The starting design was an antibody Fv modelled against a resolvase from Cyanobacteriota. Its heavy-chain loops gathered around a short target helix and the loop leading into it, while the light chain reached across to the loop that followed.

Target sequence: MGTAEDIGALLSVDAVQKYLNRSRASVYRYANTDPGNLNPPYNPTKLNPEVRRDKDEPLEFRPQEVRRFAEEILGLHPTIQVQPPEETITHDLMRQILQEMRAIRLLLEKREGGE

Starting design: VH: QVQLPESGPRLVKPSETLSLTCSVSGESISNSNYDWTWIRQHPGKGLEWIGNISSSGGTDYSPSLKTRLTISIDTSKNQFYLRLNSATAADTAVYYCARLSLEYDKETGYYFIMDVWGQGTTVTVSS VL: DIVMTQSPLSLPVTPGEPASISCRSSQSLSDGLGYIMLDWYLQKPGQSPQLLIYLVSNRASGVPDRFSGSGSGTYFTLKISRVEAEDVGVYYCMQSEFIHETFGQGTKVEIK

Computed backbone of the complex, before any changes:
Amino acid sequence: MGTAEDIGALLSVDAVQKYLNRSRASVYRYANTDPGNLNPPYNPTKLNPEVRRDKDEPLEFRPQEVRRFAEEILGLHPTIQVQPPEETITHDLMRQILQEMRAIRLLLEKREGGE
Amino acid sequence: QVQLPESGPRLVKPSETLSLTCSVSGESISNSNYDWTWIRQHPGKGLEWIGNISSSGGTDYSPSLKTRLTISIDTSKNQFYLRLNSATAADTAVYYCARLSLEYDKETGYYFIMDVWGQGTTVTVSS
Amino acid sequence: DIVMTQSPLSLPVTPGEPASISCRSSQSLSDGLGYIMLDWYLQKPGQSPQLLIYLVSNRASGVPDRFSGSGSGTYFTLKISRVEAEDVGVYYCMQSEFIHETFGQGTKVEIK
């Protein structure tokens, strides 16, 4: 059973603010994106948003990524981990790979799209 | 017009708590485009970041000070505060508060600057 | 945490001459694809620090064009094309790419 957090319950900036107890400024500071580098490769030291087509689309985040950032980077509520099932780890790795592949595809589209 | 005066005792005895207040005027401390920062400068030395607090109360602390450090905010008074427990002579410094501003430029996107600083207050830790 | 190392720590200059200050980070601030949150602050004698350069190379409002910044990866430079008496003070680089902001040790620029 996948959780809603894994499958389609993406978090907005406002929701991330509430989850992390941080300002809008802080969430934007953490996010791994800017107008000149919209979909950079995954960066474990930052908060990695979902891939966007252009900078006008809202930032959205997977709940697992927000939780990862809170625990690993912000040091919030470090817990003794209950080891996730091996299938869940595989799903997380596959989703990370898919995100990287989507980012690469967008880069290739930019290179071919001329003036 | 935004000003960030620091206030608090100039002399703190060793082992006691260093406590400072930053009073924000000309801007609401609740504006979510801003975080609020404490920075210090030891005698004859450079600047050291202490920590940030968001308008919602979330904090990020310097790892070297984290175990002794509390930063808090009171939006009704438009103030934020520094408490550093178990003070030692090594905590003698000029303490600044500053505003960390989220900025946007169409070319560069979002970026962050410390655009407003207080005048600084000297705290001496000595018996 | 990222350590920012400035060089030189003391820079006596003759008015009208150029000056150059370097800042090196203990790890890369960028992969070269986006903007780098590396800023420069100037603290004039008896004053609080003030923003000089943001995002490596952008001058803050009111900063004269004799100030310029450049760099990428782990190495960044602030240049003053012609030093004036009002430029004396301590210059700090600062990274805010990561949540634990860190400053360089400062470079004291003074007229000799």
């Amino acid at each position: 059973m996948g959780t809603a957090e894994d499958i389609g319950a993406l978090l907005s900036v406002d929701a991330v603010q509430k989850y992390l107890n941080r300002s809008r400024a802080s969430v934007y500071r953490y996010a791994n994106t800017d107008p000149g580098n919209l979909n950079p490769p995954y960066n474990p030291t930052k908060l990695n948003p979902e891939v966007r087509r252009d900078k006008d689309e809202p930032l959205e985040f997977r709940p697992q990524e927000v939780r990862r950032f809170a625990e690993e980077i912000l040091g919030l509520h470090p817990t003794i981990q209950v080891q996730p099932p091996e299938e869940t780890i595989t799903h997380d790795l596959m989703r990370q790979i898919l995100q990287e592949m989507r980012a690469i595809r967008l880069l290739l589209e930019k290179r071919e799209g001329g003036e | 017009q935004v000003q960030l005066p620091e206030s608090g005792p100039r002399l703190v005895k060793p082992s006691e708590t260093l406590s400072l207040t930053c009073s924000v005027s000309g801007e609401s401390i609740s504006n979510s485009n801003y975080d609020w920062t404490w920075i210090r400068q030891h005698p004859g030395k450079g600047l050291e970041w202490i920590g940030n607090i968001s308008s919602s109360g979330g904090t990020d602390y310097s790892p070297s000070l984290k175990t002794r450090l509390t930063i808090s905010i009171d939006t009704s008074k438009n103030q934020f505060y520094l408490r550093l427990n178990s003070a030692t002579a090594a905590d003698t410094a000029v303490y600044y508060c500053a505003r960390l501003s989220l900025e946007y430029d169409k070319e560069t996107g979002y970026y962050f600057i410390m655009d407003v600083w207080g005048q600084g207050t000297t705290v001496t830790v000595s018996s | 945490d990222i350590v920012m190392t400035q060089s030189p720590l003391s820079l006596p200059v003759t008015p009208g001459e150029p000056a150059s200050i370097s800042c090196r980070s203990s790890q890369s601030l960028s992969d070269g694809l986006g903007y780098i949150m590396l800023d420069w602050y100037l603290q004039k004698p008896g004053q609080s620090p003030q923003l000089l350069i943001y995002l490596v190379s952008n001058r803050a409002s009111g900063v004269p064009d004799r100030f310029s910044g450049s760099g990428s990866g782990t190495y960044f430079t602030l240049k003053i094309s012609r030093v004036e008496a009002e430029d004396v003070g301590v210059y700090y680089c600062m990274q805010s790419e990561f949540i634990h902001e860190t400053f360089g040790q400062g470079t004291k620029v003074e007229i000799k």

Binder residues carry H: or L: for the heavy or light chain, target residues have no prefix, and numbering runs sequentially along each chain. H:S32 and H:N33 hydrogen-bonded to R24, H:S56 did so to N21, and H:L102, H:Y110 and H:F112 lay against Y28. Three acids, H:D35, H:D60 and L:E101, formed salt bridges with R29, and L:E97 formed one with K46. All structures and binding effects here, however plausible, were computed rather than measured. Each mutant was made from and compared with the best design so far, called the template.

With L:L33F and L:E101F, the predicted interaction with the target benefited. L:F33 rested on N37 as the leucine had, L:F101 replaced a salt bridge to R29 with packing, and L:Y35 gained contact with D34. An aromatic ring can lie favorably against arginine, and R29 may not have needed a third acidic partner, although neither change was tested alone. This mutant became the template.

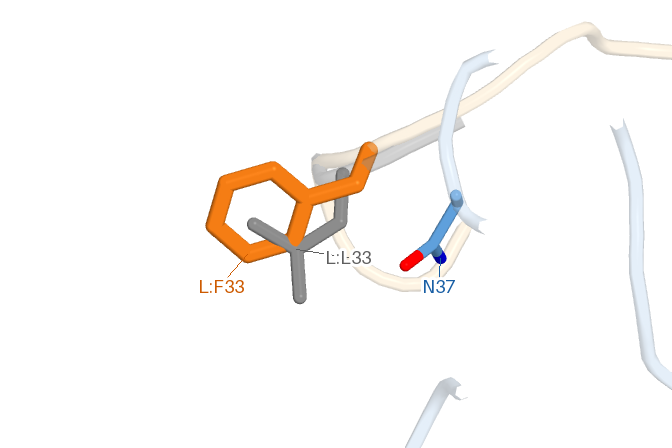
L:L33F is shown beside N37, with the old side chain gray, the new one orange and target residues blue. Only one of the repeated predictions is pictured each time, with dashes for its possible hydrogen bonds; some don't hold up in repeat predictions, and the text doesn't count them.

Versus the template, H:S32W with H:F112L was predicted to bind worse. The tryptophan only grazed R24 and A25, losing the backbone hydrogen bond to R24, while the leucine kept A25 and R29 but no longer reached Y28. New contacts elsewhere, including a backbone hydrogen bond from H:K106 to K55, apparently did not compensate, and the template stayed.

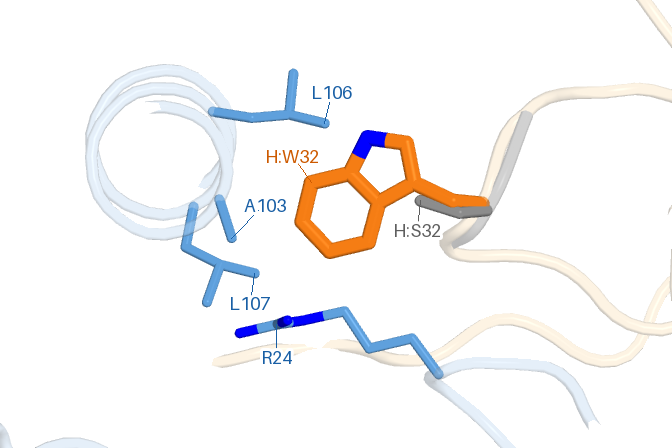
H:S32W is shown with R24, A103, L106 and L107, the old binder overlaid on the new pose.

For the mutant carrying H:S54V and H:G57S, computed binding deteriorated. H:S54 had lain against R22 and S23, whereas the valine met only R22. H:S57 stayed at the fringe of N21, like the glycine before it. A branched, nonpolar side chain may have fitted this polar loop poorly, though losing glycine's flexibility could also have mattered. Neither change was kept.

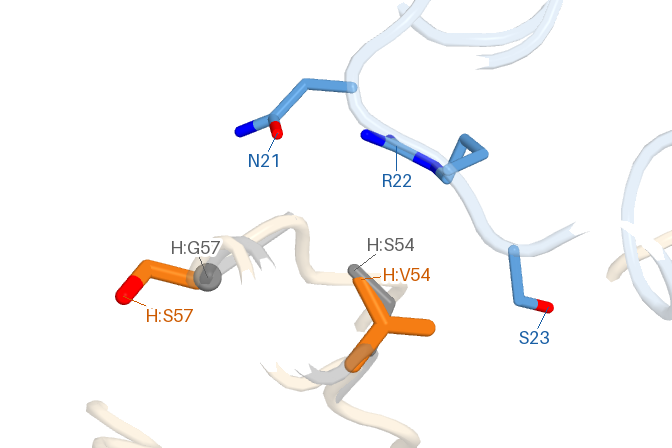
H:S54V and H:G57S are shown with N21, R22 and S23.

Against the target, H:G58R with H:L102I was predicted to perform far worse than the template. The arginine reached Q17, K18 and R22, where glycine had made little contact, but the isoleucine lost R24 and Y28 and retained only A25. The binder also shifted, losing the hydrogen bonds from H:S32 and H:N33 to R24 and from H:D35 to S26. Disturbing that network probably outweighed the new packing, and the pair was dropped.

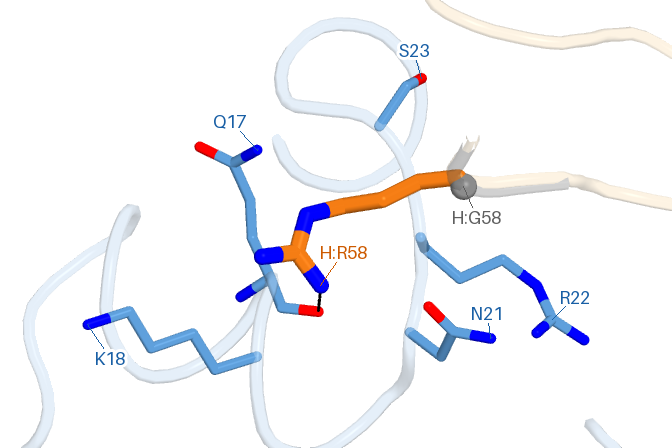
H:G58R is shown with Q17, K18, N21, R22 and S23, the old binder overlaid on the new pose.

The combination of L:F33R and L:E97Q outperformed the template in the predictions. Where phenylalanine had simply leaned on N37, the arginine hydrogen-bonded to N48 and the backbone of A31 and lay against N32, P40 and K46. L:Q97 traded the K46 salt bridge for a backbone hydrogen bond, and L:G32 gained one to N37. A long side chain with several hydrogen-bond donors plausibly suited this asparagine-rich loop, though the credit belonged to the pair. Both changes entered the template.

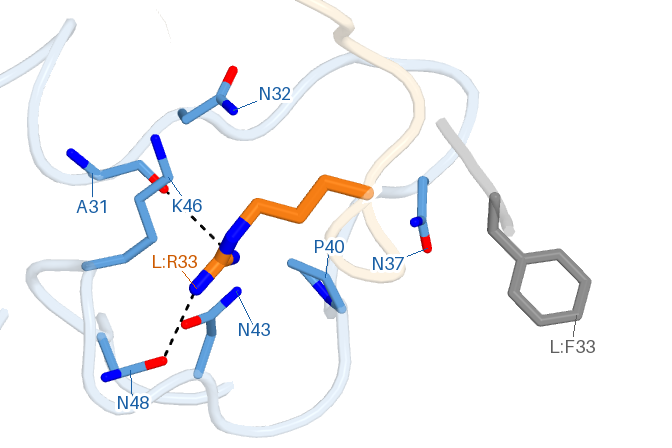
L:F33R is shown with A31, N32, N37, P40, N43, K46 and N48, the old binder overlaid on the new pose.

L:M37N, in CDR-L1, was favorable for predicted binding. The methionine had pressed against R29 and N32, while the shorter asparagine merely brushed N32. Elsewhere, H:S54 gained a hydrogen bond to S23 and H:Y110 gained one to R24. The local contacts did not explain the improvement, but removing bulk may have let the heavy chain settle better. The change was carried forward.

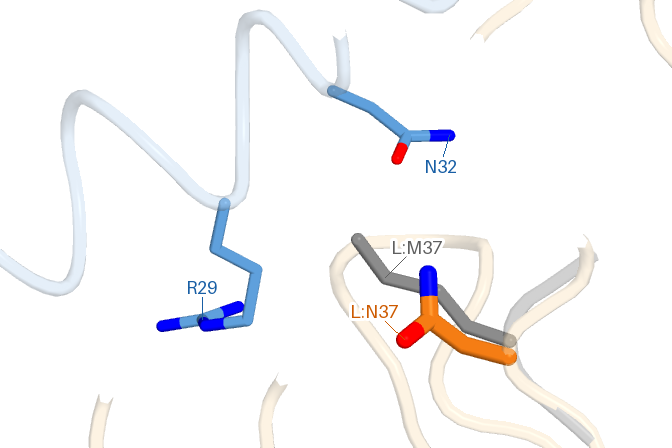
L:M37N is shown with R29 and N32.

With H:G58S and H:F112A, the modelled interaction suffered greatly. The serine touched N21 and R22 but lacked glycine's backbone hydrogen bond to N21. The alanine gave up the ring's packing against Y28 and R29 and scarcely reached A25, and the salt bridge from H:D35 to R29 also disappeared. Both mutants that shrank H:F112 had now fared worse, suggesting that the ring was useful, although each carried a second change. The template stood.

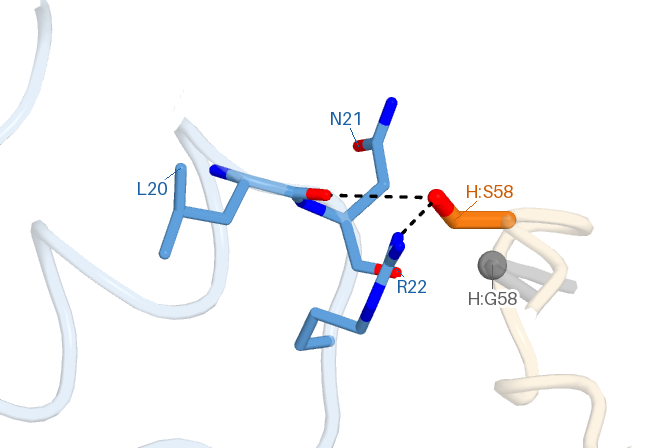
H:G58S is shown with L20, N21 and R22.

Compared with the template, H:L100F in CDR-H3 was expected to bind about equally well. Leucine and phenylalanine both lay against R29. That arginine gained hydrogen bonds to the backbones of L:S96 and L:F98 but lost its salt bridge with H:D35, and H:S54 loosened its hold on R22 and S23. Gains and losses seemed to cancel, and the leucine stayed.

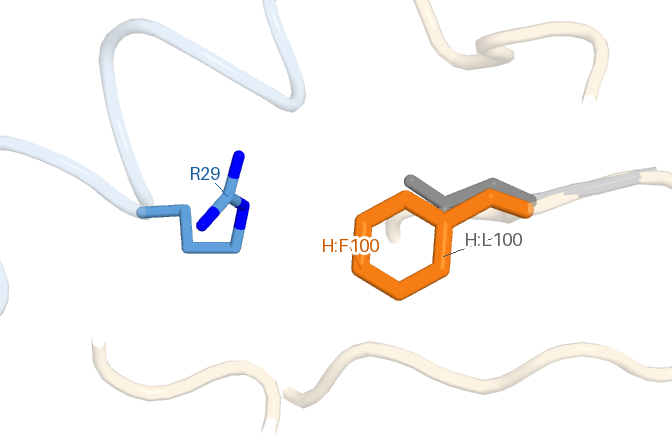
H:L100F is shown with R29, the old binder overlaid on the new pose.

For H:L102D, predicted binding remained essentially unchanged. The aspartate preserved leucine's contacts with A25 and Y28 and added a salt bridge to R24. However, H:D35 lost its bridge to R29, and H:S32 and H:S54 lost hydrogen bonds to the backbones of A25 and S23. Those losses, or the cost of stripping water from a charged group, may have offset the new ion pair. The change was not adopted.

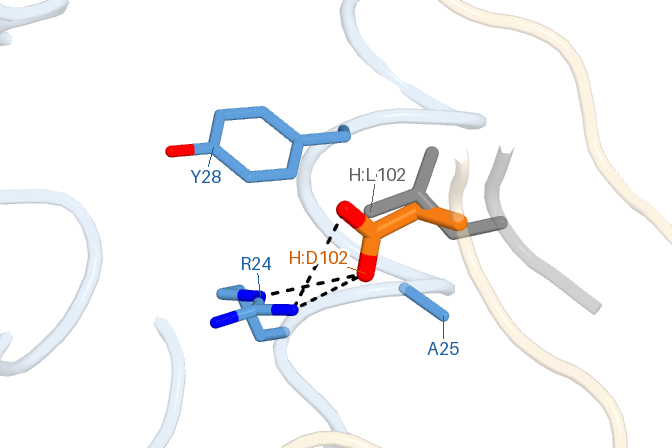
H:L102D is shown with R24, A25 and Y28.

Modelled against the target, H:S56Q with H:L102W performed far worse than the template. The glutamine exchanged serine's hydrogen bonds to N21 for bonds to the backbones of Q17 and R22, while the tryptophan met the same A25 and Y28 as leucine. H:D35, H:S32 and H:S54 lost the same bonds as in the neutral H:L102D mutant, so those losses alone could not explain the drop. Crowding by either larger side chain was a possible cause, and both were discarded.

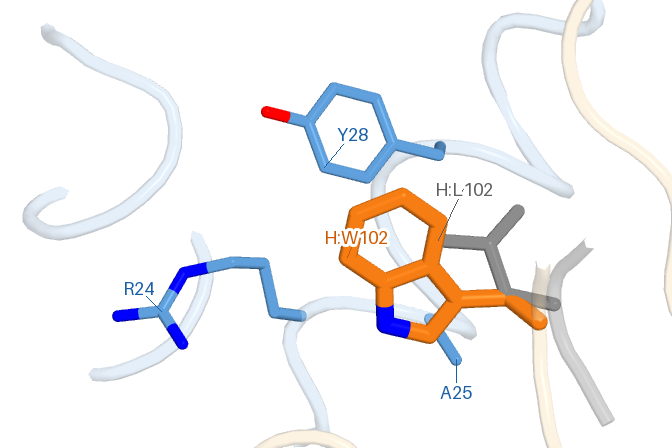
H:L102W is shown with R24, A25 and Y28.

The single change H:N33G, in CDR-H1, fell far short of the template in predicted binding. Asparagine had hydrogen-bonded to R24, whereas glycine made only glancing contact with A25. H:S32 also lost its backbone bond to R24, and H:S54 its hydrogen bonds to S23. The asparagine therefore seemed both to hold R24 and to steady the surrounding contacts, which a flexible glycine would do poorly. The template kept it.

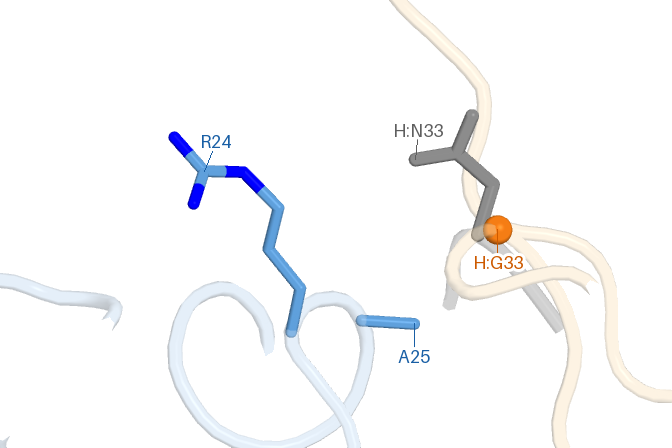
H:N33G is shown with R24 and A25.

Together, L:Y35L and L:I99V were computed to be favorable for binding. The leucine kept tyrosine's contact with D34 and added a backbone hydrogen bond to N32, while nearby L:D31 gained a hydrogen bond to N43. In CDR-L3, the valine released I73 but still covered Y30 and L74. Smaller nonpolar side chains may have let the light chain fit more closely, though their separate effects were unknown. This mutant became the template.

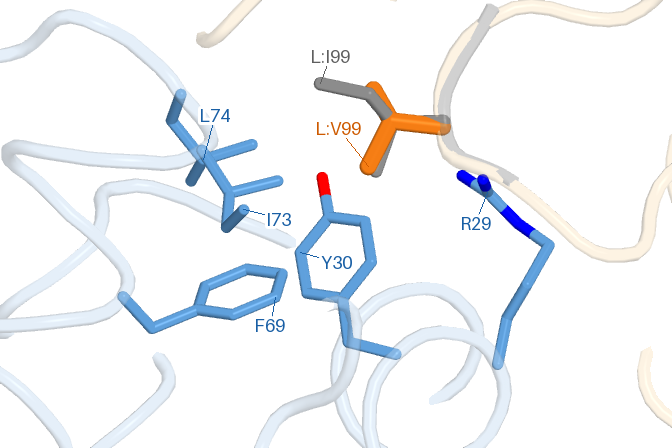
L:I99V is shown with R29, Y30, F69, I73 and L74.

When H:N33G was made in this new template, the predicted interaction suffered. Glycine again lost the hydrogen bond to R24 and only skimmed A25. H:S32 and H:Y110 also lost hydrogen bonds to R24, as did H:S54 to S23. The penalty was smaller than before, but its recurrence supported a role for the asparagine, which was retained.

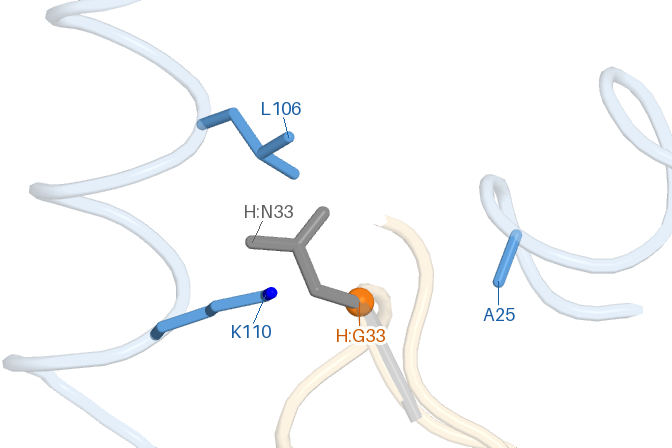
H:N33G is shown with A25, L106 and K110, the old binder overlaid on the new pose.

Versus the same template, H:N33G with H:I113T was predicted to bind worse. Neither isoleucine nor threonine at H:113 made lasting contact with the target. Hydrogen bonds were again lost at R24 and S23, along with one from H:S32 to Q17, although L:V99 picked up I73. The result resembled that of H:N33G alone, with no sign of rescue by the threonine, and the template remained.

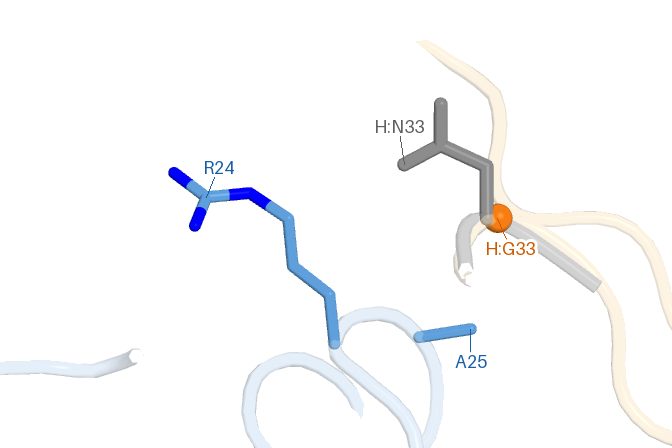
H:N33G is shown beside R24 and A25.

For H:Y104P with H:M114S, both in CDR-H3, modelled binding deteriorated sharply. The tyrosine had only brushed K55, and neither the proline nor either residue at H:114 touched the target consistently. Even so, H:S32 and H:S54 lost hydrogen bonds to R24 and S23, and H:S56 lost its packing against N21. Direct contacts at the changed sites did not explain this. Proline's restricted backbone or the loss of methionine's bulk may have reshaped the loop, and neither change was kept.

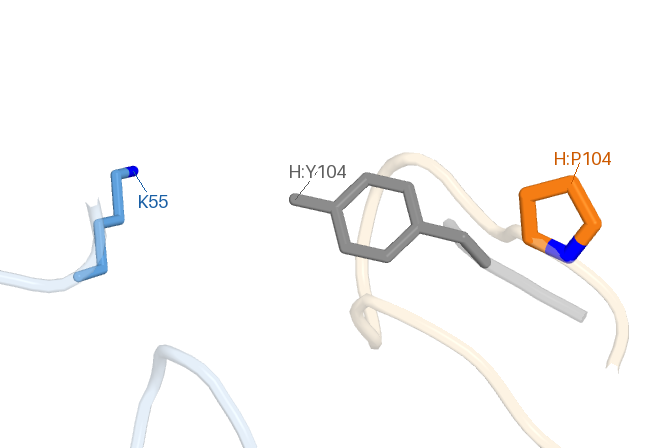
H:Y104P is shown with K55.

The best design overall was thus the template carrying L:L33R, L:Y35L, L:M37N, L:E97Q, L:I99V and L:E101F, with its heavy chain unchanged. It was predicted to bind far better than the start, and its interface was modelled with confidence.

Final design: VH: QVQLPESGPRLVKPSETLSLTCSVSGESISNSNYDWTWIRQHPGKGLEWIGNISSSGGTDYSPSLKTRLTISIDTSKNQFYLRLNSATAADTAVYYCARLSLEYDKETGYYFIMDVWGQGTTVTVSS VL: DIVMTQSPLSLPVTPGEPASISCRSSQSLSDGRGLINLDWYLQKPGQSPQLLIYLVSNRASGVPDRFSGSGSGTYFTLKISRVEAEDVGVYYCMQSQFVHFTFGQGTKVEIK

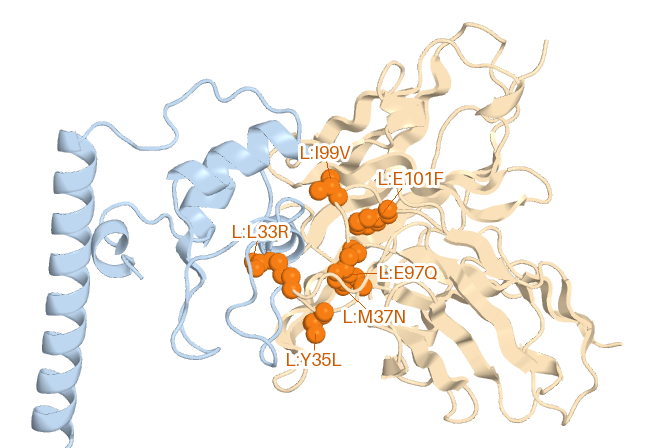
The whole final complex is shown with the target pale blue, the binder pale orange and the side chains that differ from the start as orange spheres.

For this target, the predictions favored preserving a polar heavy-chain network: H:S32 and H:N33 at R24, the small serines H:S54 and H:S56 along N21 to S23, and the acids H:D35 and H:D60 at R29. Around it, the best design packed H:L100, H:F112 and L:F101 against R29 and H:L102 against A25 and Y28, with phenylalanine tolerated at H:100 and aspartate at H:102. On the light chain, the predictions favored a long hydrogen-bond donor at L:33, neutral amides at L:37 and L:97, and modest nonpolar side chains at L:35 and L:99, though only L:M37N was tested alone. They most clearly disfavored glycine at H:33. With the weaker evidence of paired changes, they also argued against enlarging H:S32 or the serines and glycines of CDR-H2, shrinking H:F112, and disturbing H:Y104 and H:M114, which may have supported the interface while hardly touching the target.